# Side-chain changes in a nanobody against a Methylacidiphilum TPR protein

The target was a TPR repeats containing protein from Methylacidiphilum, possibly a single domain of it.

Target sequence: MGFTFSMTLNEFMDIIEKNDSPPEFLSPPLQALFFEKKGNWERAHRIVQRYEDKDCCWVHAFLHRKEGDISNSRYWYARAGKEAGEDFEAEWRSIALSLLGR

Starting nanobody, numbered sequentially like the target: EVQLVESGGGLVQAGDSLRLSCTASGRTLSSLITAWFRQAPGKEREFVSVIASLVGYTDYADSVRGRFSISADSAKNTVYLQMNSLKPEDTAVYYCAVVVGRVTLTPDDFDEYAHWGQGTQVTVSS

Structure prediction before any mutation:
Amino acid sequence: MGFTFSMTLNEFMDIIEKNDSPPEFLSPPLQALFFEKKGNWERAHRIVQRYEDKDCCWVHAFLHRKEGDISNSRYWYARAGKEAGEDFEAEWRSIALSLLGR
Amino acid sequence: EVQLVESGGGLVQAGDSLRLSCTASGRTLSSLITAWFRQAPGKEREFVSVIASLVGYTDYADSVRGRFSISADSAKNTVYLQMNSLKPEDTAVYYCAVVVGRVTLTPDDFDEYAHWGQGTQVTVSS
């Protein structure tokens, strides 16, 4: 019988706090969220722009909304099948929880 | 890109201890999820233990819980399996394996693991 390991949001936040670089077991959209939380918008953006899957599109949309590029942000939300949240921190947490549940 | 080399196997008697090592090149093991599996002759590969060092997670198959201990030494880029109170049924080839790019997995499913070492033989005589 199998059992499941799944990283929690608290564990992800602890990794972000304690590390300068994202561990390799993080998927690309989680690595982008890592850099965004560190304040490194440029590195986060470089990661997600290489991918067109819905998870990366959601992070990509969030990044553009945070920088104020609303038209670009809407394009990426549409591709992700998501809508913009009102609160940046709440949306970041929602994206992270969605990614960690996989 | 990742290469894993197991070592430390050998012939021992029941009740003895052995420590296996899994050393990596190309990638840092402390940033990966690493497991030990074993395969006895004529049997399928079975899960032994798993470690995710950055989150403080370890787990064990019931057959080895309390006897085996998994640990990591990031300075040596090595994961260890300390095997105490060895039994003849522990006789197998032991493999280390890693998962890359995933934070949700079924650790005892060998299909989850992308990279495998060559294995090291452990033989426990009665």
């Amino acid at each position: 019988m199998g059992f499941t390991f799944s990283m929690t949001l608290n564990e992800f936040m602890d990794i972000i706090e304690k590390n300068d670089s994202p561990p390799e077991f993080l998927s690309p959209p989680l690595q982008a969220l890592f850099f965004e939380k560190k304040g490194n918008w440029e590195r986060a953006h470089r990661i997600v722009q290489r991918y067109e899957d819905k998870d990366c599109c959601w992070v990509h949309a969030f990044l553009h909304r945070k920088e104020g590029d609303i038209s670009n942000s809407r394009y990426w939300y549409a591709r992700a099948g998501k809508e913009a949240g009102e609160d940046f921190e709440a949306e970041w947490r929602s994206i992270a929880l969605s990614l960690l549940g996989r | 890109e990742v290469q894993l080399v197991e070592s430390g196997g050998g012939l021992v008697q029941a009740g003895d201890s052995l420590r296996l090592s899994c050393t990596a090149s190309g990638r840092t093991l402390s940033s990966l999820i690493t497991a030990w599996f074993r395969q006895a002759p004529g049997k399928e590969r079975e899960f032994v233990s798993v470690i995710a060092s950055l989150v403080g997670y370890t787990d064990y198959a019931d057959s080895v819980r309390g006897r085996f201990s998994i640990s990591a030494d990031s300075a040596k880029n090595t994961v260890y399996l300390q095997m105490n109170s060895l039994k003849p049924e522990d006789t197998a080839v032991y493999y280390c394996a890693v998962v890359v790019g995933r934070v949700t997995l079924t650790p005892d499913d060998f299909d989850e693991y992308a990279h495998w070492g060559q294995g090291t033989q452990v033989t426990v005589s009665s």

Every structure described here, and every gain, loss or lack of effect, was computed rather than measured.

## S31→D/L54→G

The variant S31→D/L54→G ranked worse than the starting design. In CDR1, S31 had touched target P23 and formed a backbone hydrogen bond with F25, while L54 in CDR2 had rested against P23 and F25. The variant could not be placed reliably on the target. Lost hydrophobic contact or a new charge near target E24 could have been responsible.

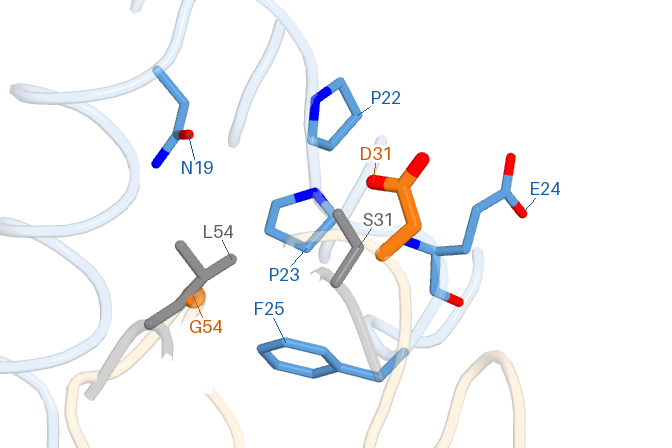
S31→D/L54→G near target P23, E24 and F25, with old side chains in gray, new ones in orange and target residues in blue. Dashes in these pictures mark polar contacts in a single prediction; the text counts only contacts that most of the models share.

## Y57→R/T104→H

Y57→R/T104→H gave a better predicted binder and became the running best. In CDR2, arginine kept the tyrosine's contact with target F5 and added a salt bridge to E11 and a hydrogen bond to the S6 backbone. Binder A52 also reached F5. In CDR3, histidine retained the threonine's hydrogen bond to target S6 and contact with target R102, but gave up hydrogen bonds to the backbone of target L100 and R102. The charge pairing was an attractive explanation, although this variant could not separate the two changes.

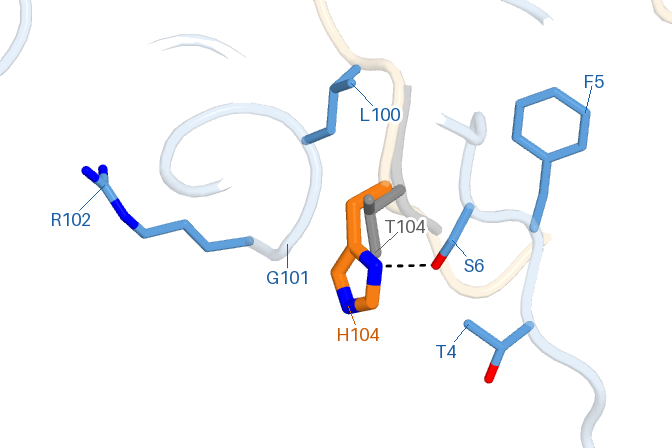
T104→H with target S6, L100, G101 and R102.

## G101→P

G101→P was predicted to destabilize the complex severely. This CDR3 glycine had made a backbone hydrogen bond with target E24, and the variant had no dependable modelled pose. Proline lacks an amide hydrogen and restricts backbone angles, either of which could have disrupted that pairing.

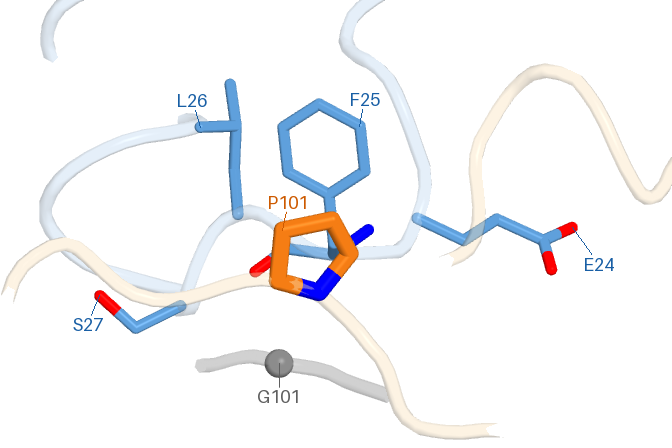
G101→P laid onto the earlier design's pose, beside target E24, F25 and L26.

## V55→M/V103→W

The pair V55→M/V103→W ranked far worse than the running best. V55 in CDR2 had touched target F5, E11 and I15. V103 in CDR3 had sat among target M7, F25, L26 and L30, pairing its backbone with M7. No convincing complex emerged. Tryptophan may have overfilled a site suited to valine, but the methionine could also have contributed.

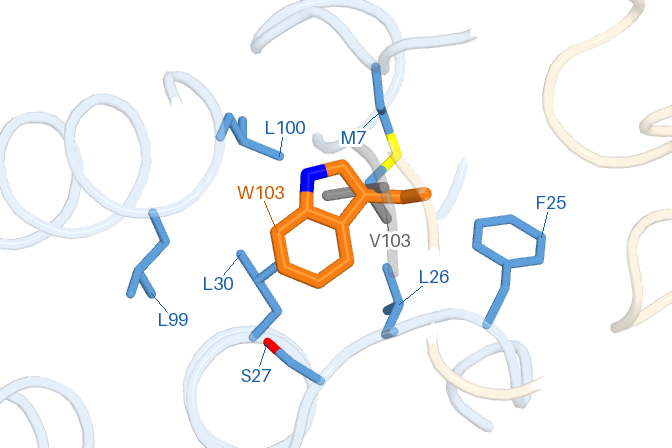
V103→W among target M7, F25, L26 and L30.

## S31→Y/H104→W

Combining S31→Y/H104→W made a much poorer predicted binder. S31 had lain against target P23, its backbone hydrogen-bonded to E24 and F25, and H104 had engaged target S6 and R102. With larger aromatic groups at both sites, the binding pose became uncertain. Crowding was plausible at either position.

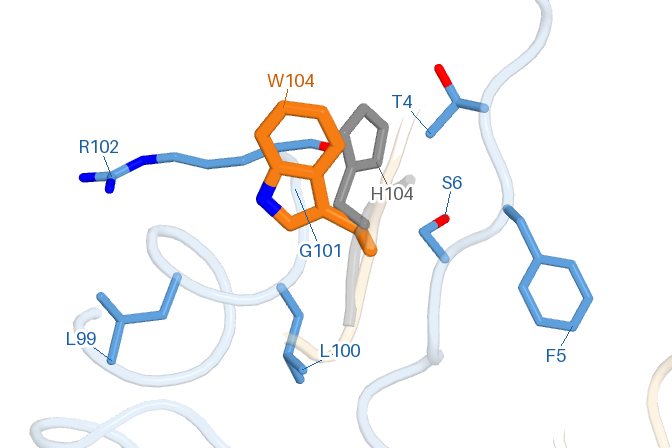
H104→W near target S6, L100 and R102.

## L32→N

The CDR1 change L32→N was expected to hurt binding. Leucine had packed against target E24, whereas asparagine hydrogen-bonded to it, and binder T106 picked up a contact with target G2. A hydrogen bond must compete with water, and this one apparently did not repay the loss of a larger, nonpolar surface.

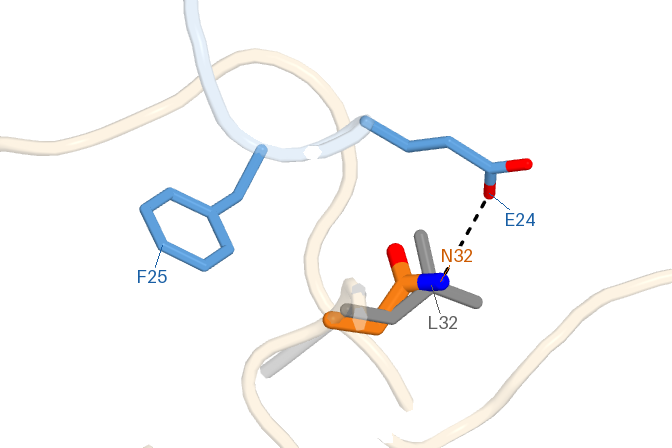
L32→N beside target E24 and F25.

## D59→S

With D59→S, the ranking was essentially unchanged, and the running best kept its aspartate. This CDR2 residue had only grazed target F3. Serine made firmer contact with F3, but neither that nor the removal of the charge seemed to matter.

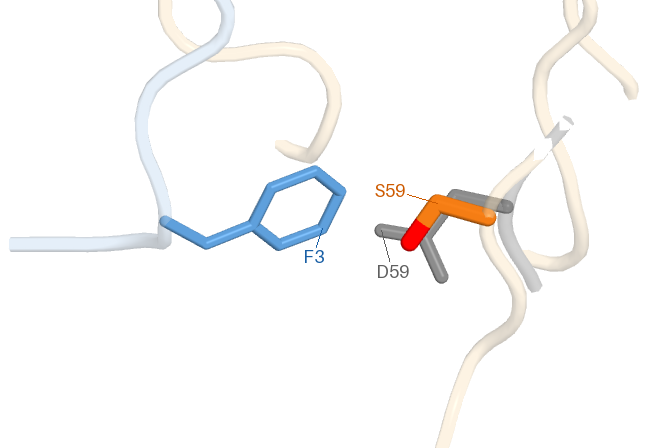
D59→S next to target F3.

## L105→F

L105→F was predicted to stabilize the complex greatly and was carried forward. Like leucine, the CDR3 phenylalanine lay against target F5 and shared a backbone hydrogen bond with it. Elsewhere, binder S31 gained contact with target E24, and H104 hydrogen-bonded to the backbone of target G101. Binder V55 lost contact with F5, as did V103 with target L26 and L30. A broad, flat ring probably complemented the aromatic F5 better, enough to outweigh those losses.

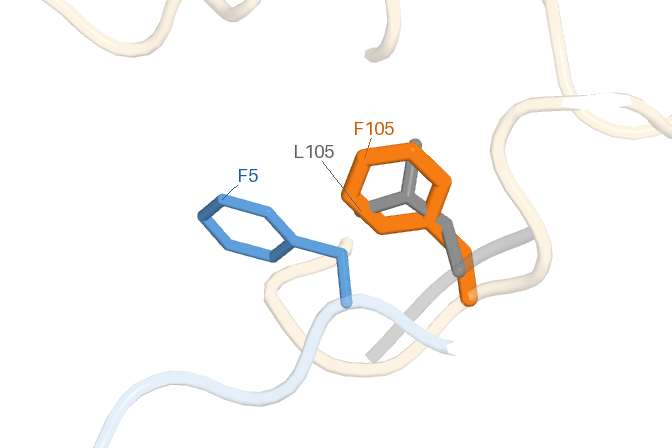
L105→F against target F5.

## I33→M

I33→M ranked worse than the new running best. Both side chains at this CDR1 position touched target F5 and F25, so the contacts did not explain the decline. Flexible methionine may have fitted less snugly than branched isoleucine.

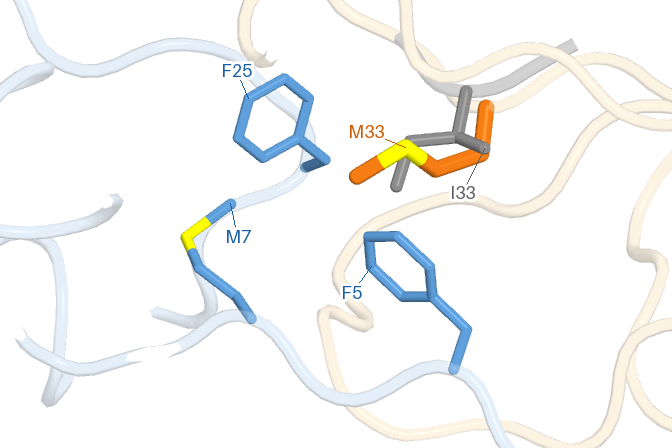
I33→M with target F5, M7 and F25.

## F105→I

The change F105→I was expected to hurt binding badly. Isoleucine preserved the contact and backbone hydrogen bond with target F5, but the S31 and H104 interactions that had arrived with phenylalanine disappeared. New contacts from binder V50, V103 and H104, to target F5, L26 and S6 respectively, did not compensate. Since phenylalanine had outranked both leucine and isoleucine, this site seemed to reward an aromatic shape beyond simple hydrophobicity.

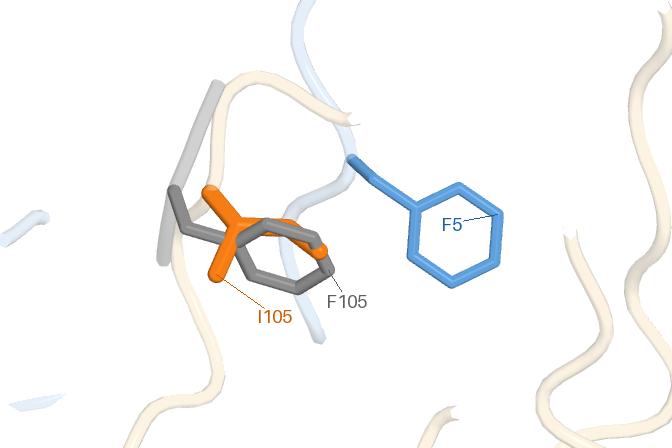
F105→I against target F5.

## L32→Y

L32→Y ranked better and joined the running best. Tyrosine leaned on target E24 as leucine had, with no new partner to account for the gain. Together with the asparagine result, this suggested that a broad surface against the glutamate mattered more than a hydrogen bond to it.

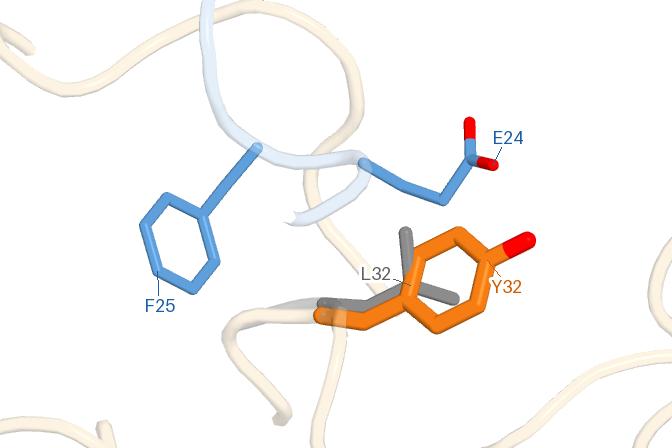
L32→Y beside target E24 and F25.

## R102→T/P107→R

The CDR3 variant R102→T/P107→R was a poorer predicted binder. Threonine maintained the backbone hydrogen bond between binder position 102 and target F25. P107 had spanned target F3, T4 and F5, whereas arginine touched only F3, with which it formed a backbone hydrogen bond. The narrower coverage may have been the cost, though neither change was tested alone.

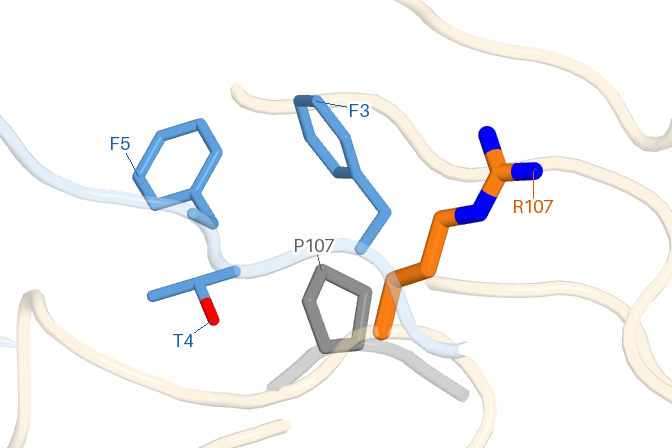
P107→R along target F3, T4 and F5.

## R57→E/D108→V

R57→E/D108→V was predicted to destabilize the complex. Glutamate lost the arginine's interactions with target F5 and S6 and replaced the E11 salt bridge with a close approach of like charges. In CDR3, D108 had merely brushed target M1, G2 and F3, and valine found no lasting partner. Binder R27 also lost its salt bridge to target E24, while V103 reached target L30 and L100. The charge reversal was the likelier cause, but it was not isolated.

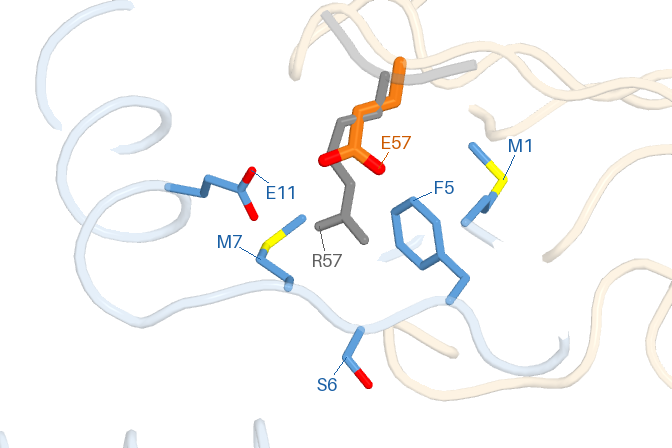
R57→E near target F5, S6 and E11.

## S31→D/P107→D

Introducing S31→D/P107→D made the design rank worse. D31 kept the serine's contacts with target P23 and E24 and its backbone bonds to E24 and F25, but put a negative charge beside E24. D107 hydrogen-bonded to the target F3 backbone and touched G2 and F3, abandoning T4 and F5. Binder V50 and V103 gained hydrophobic contacts, while H104 lost its packing against target G101. Either aspartate could have caused the decline.

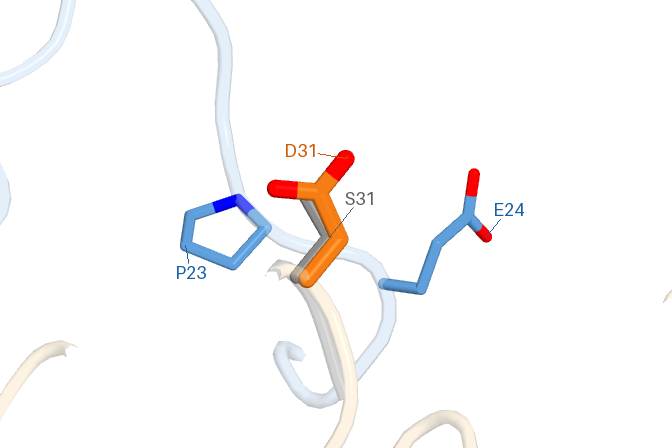
S31→D beside target P23 and E24.

## R57→G

On its own, R57→G ranked far worse. Without a side chain, position 57 lost its contact with target F5, its hydrogen bond to the S6 backbone and its salt bridge to E11. Binder V55 shifted from target I15 to F5, and H104 lost contact with target R102, although V103 reached L30. Glycine's flexibility may have compounded the loss by loosening CDR2.

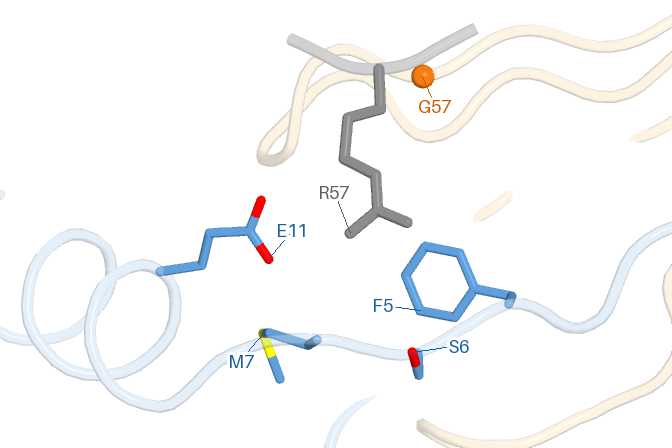
R57→G with target F5, S6 and E11.

## R57→Y

The reversion R57→Y gave a poorer predicted binder. Tyrosine still covered target F5 but lacked the polar links to S6 and E11. Binder A52 lost F5, while V103 gained target L100. This single change showed that arginine outranked the original residue in this background. The milder penalty than with glycine suggested that covering F5 supplied part of its value and the polar interactions added more.

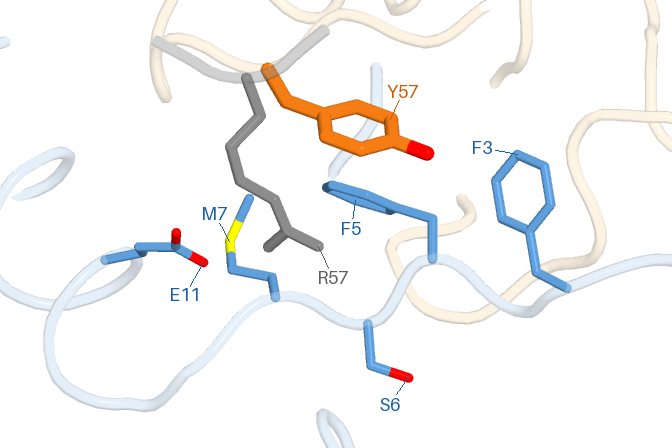
R57→Y near target F5, S6 and E11.

## D59→G

D59→G was expected neither to help nor to hurt, and it was not kept. The aspartate's marginal contact with target F3 vanished. With aspartate, serine and glycine all ranking about equally, this side chain appeared to contribute little.

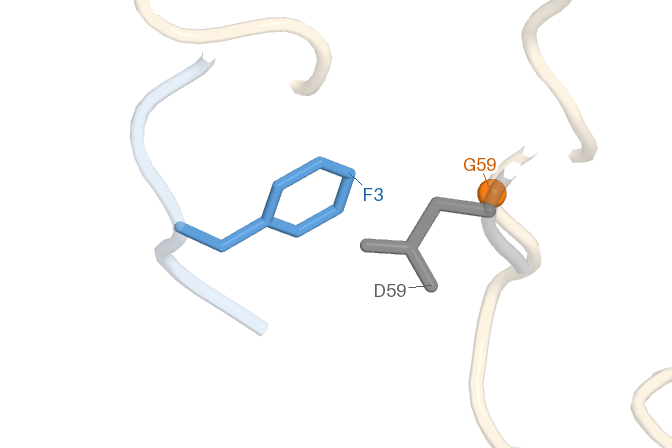
D59→G next to target F3.

## L54→I

The isomeric swap L54→I ranked worse. Isoleucine retained target P23 and F25 and added I15, and binder V103 reached target L100, but R27 lost its salt bridge to target E24. Branching closer to the backbone may have shifted the fit enough to offset the added contacts.

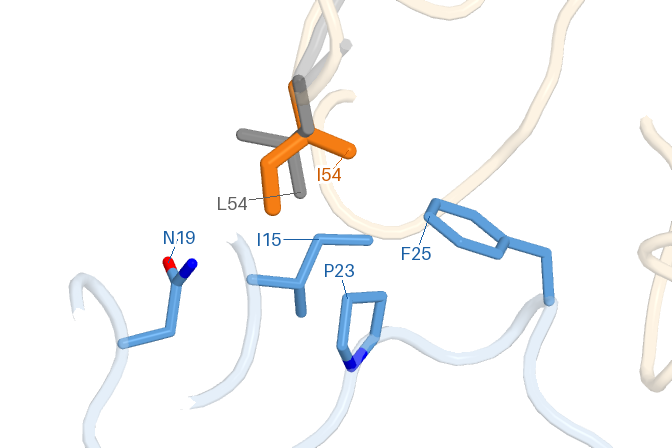
L54→I among target I15, P23 and F25.

## I33→P

I33→P was predicted to destabilize the complex markedly. Proline still touched target F25 but no longer reached F5, and nearby binder S31 lost its packing against target P23 and E24 and its backbone bond to E24. New hydrogen bonds, from binder Y32 to target E24 and from binder G101 to the F25 backbone, did not make up for this, nor did renewed contact between V55 and target F5. Proline probably distorted CDR1 as well as shortening the side chain.

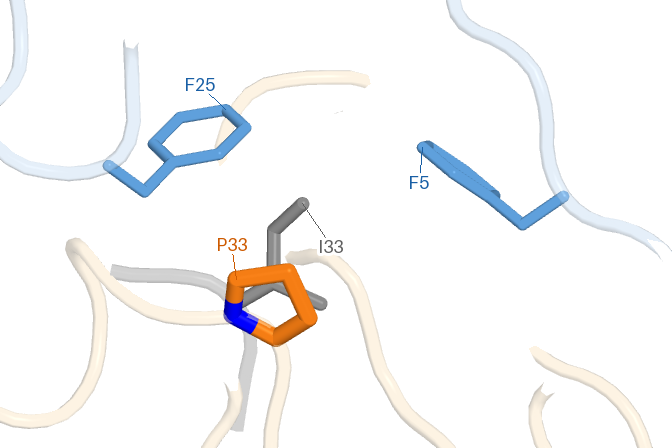
I33→P with target F5 and F25.

## The final design

The best design overall carried L32→Y/Y57→R/T104→H/L105→F. It ranked far better than the starting nanobody, and its interface was modelled with confidence.

Final sequence: EVQLVESGGGLVQAGDSLRLSCTASGRTLSSYITAWFRQAPGKEREFVSVIASLVGRTDYADSVRGRFSISADSAKNTVYLQMNSLKPEDTAVYYCAVVVGRVHFTPDDFDEYAHWGQGTQVTVSS

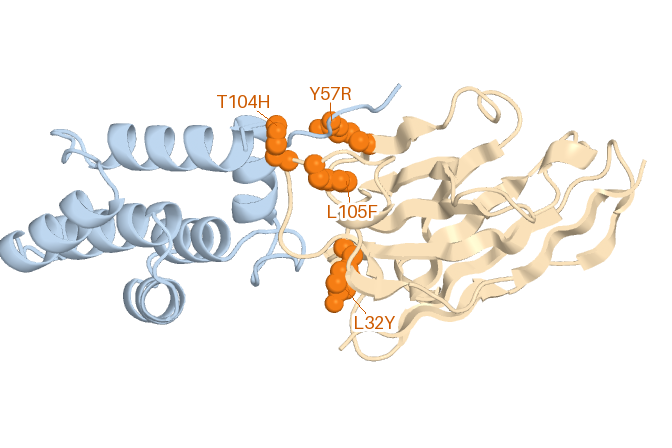
The whole final complex, with the target in pale blue, the binder in pale orange and side chains that differ from the start as orange spheres.

## What this target wants from a binder

The predictions favored close hydrophobic coverage of target F5 and F25. Binder position 105 did best with an aromatic ring against F5, position 33 with isoleucine touching both rings, and position 54 with leucine against P23 and F25. The acidic target residues called for different partners. E11 suited arginine at binder position 57, which also covered F5 and reached the S6 backbone. E24 suited tyrosine at position 32 and formed a salt bridge with binder R27.

Backbone hydrogen bonds ran through the modelled interface, joining binder S31, G101 and R102 to target E24 and F25, and binder V103 and F105 to target M7 and F5. The predictions also supported keeping serine at 31, valine at 55 and 103, histidine at 104 and proline at 107, though that evidence came only from paired changes. Position 59 tolerated the small residues tried.

The clearest things to avoid were proline at binder positions 33 and 101, glycine at 57 and isoleucine at 105. Acidic side chains near target E11 or E24 and bulky replacements at binder positions 31, 55, 103 and 104 were also suspect. Extra contacts did not reliably improve a design when they came at the expense of an existing fit.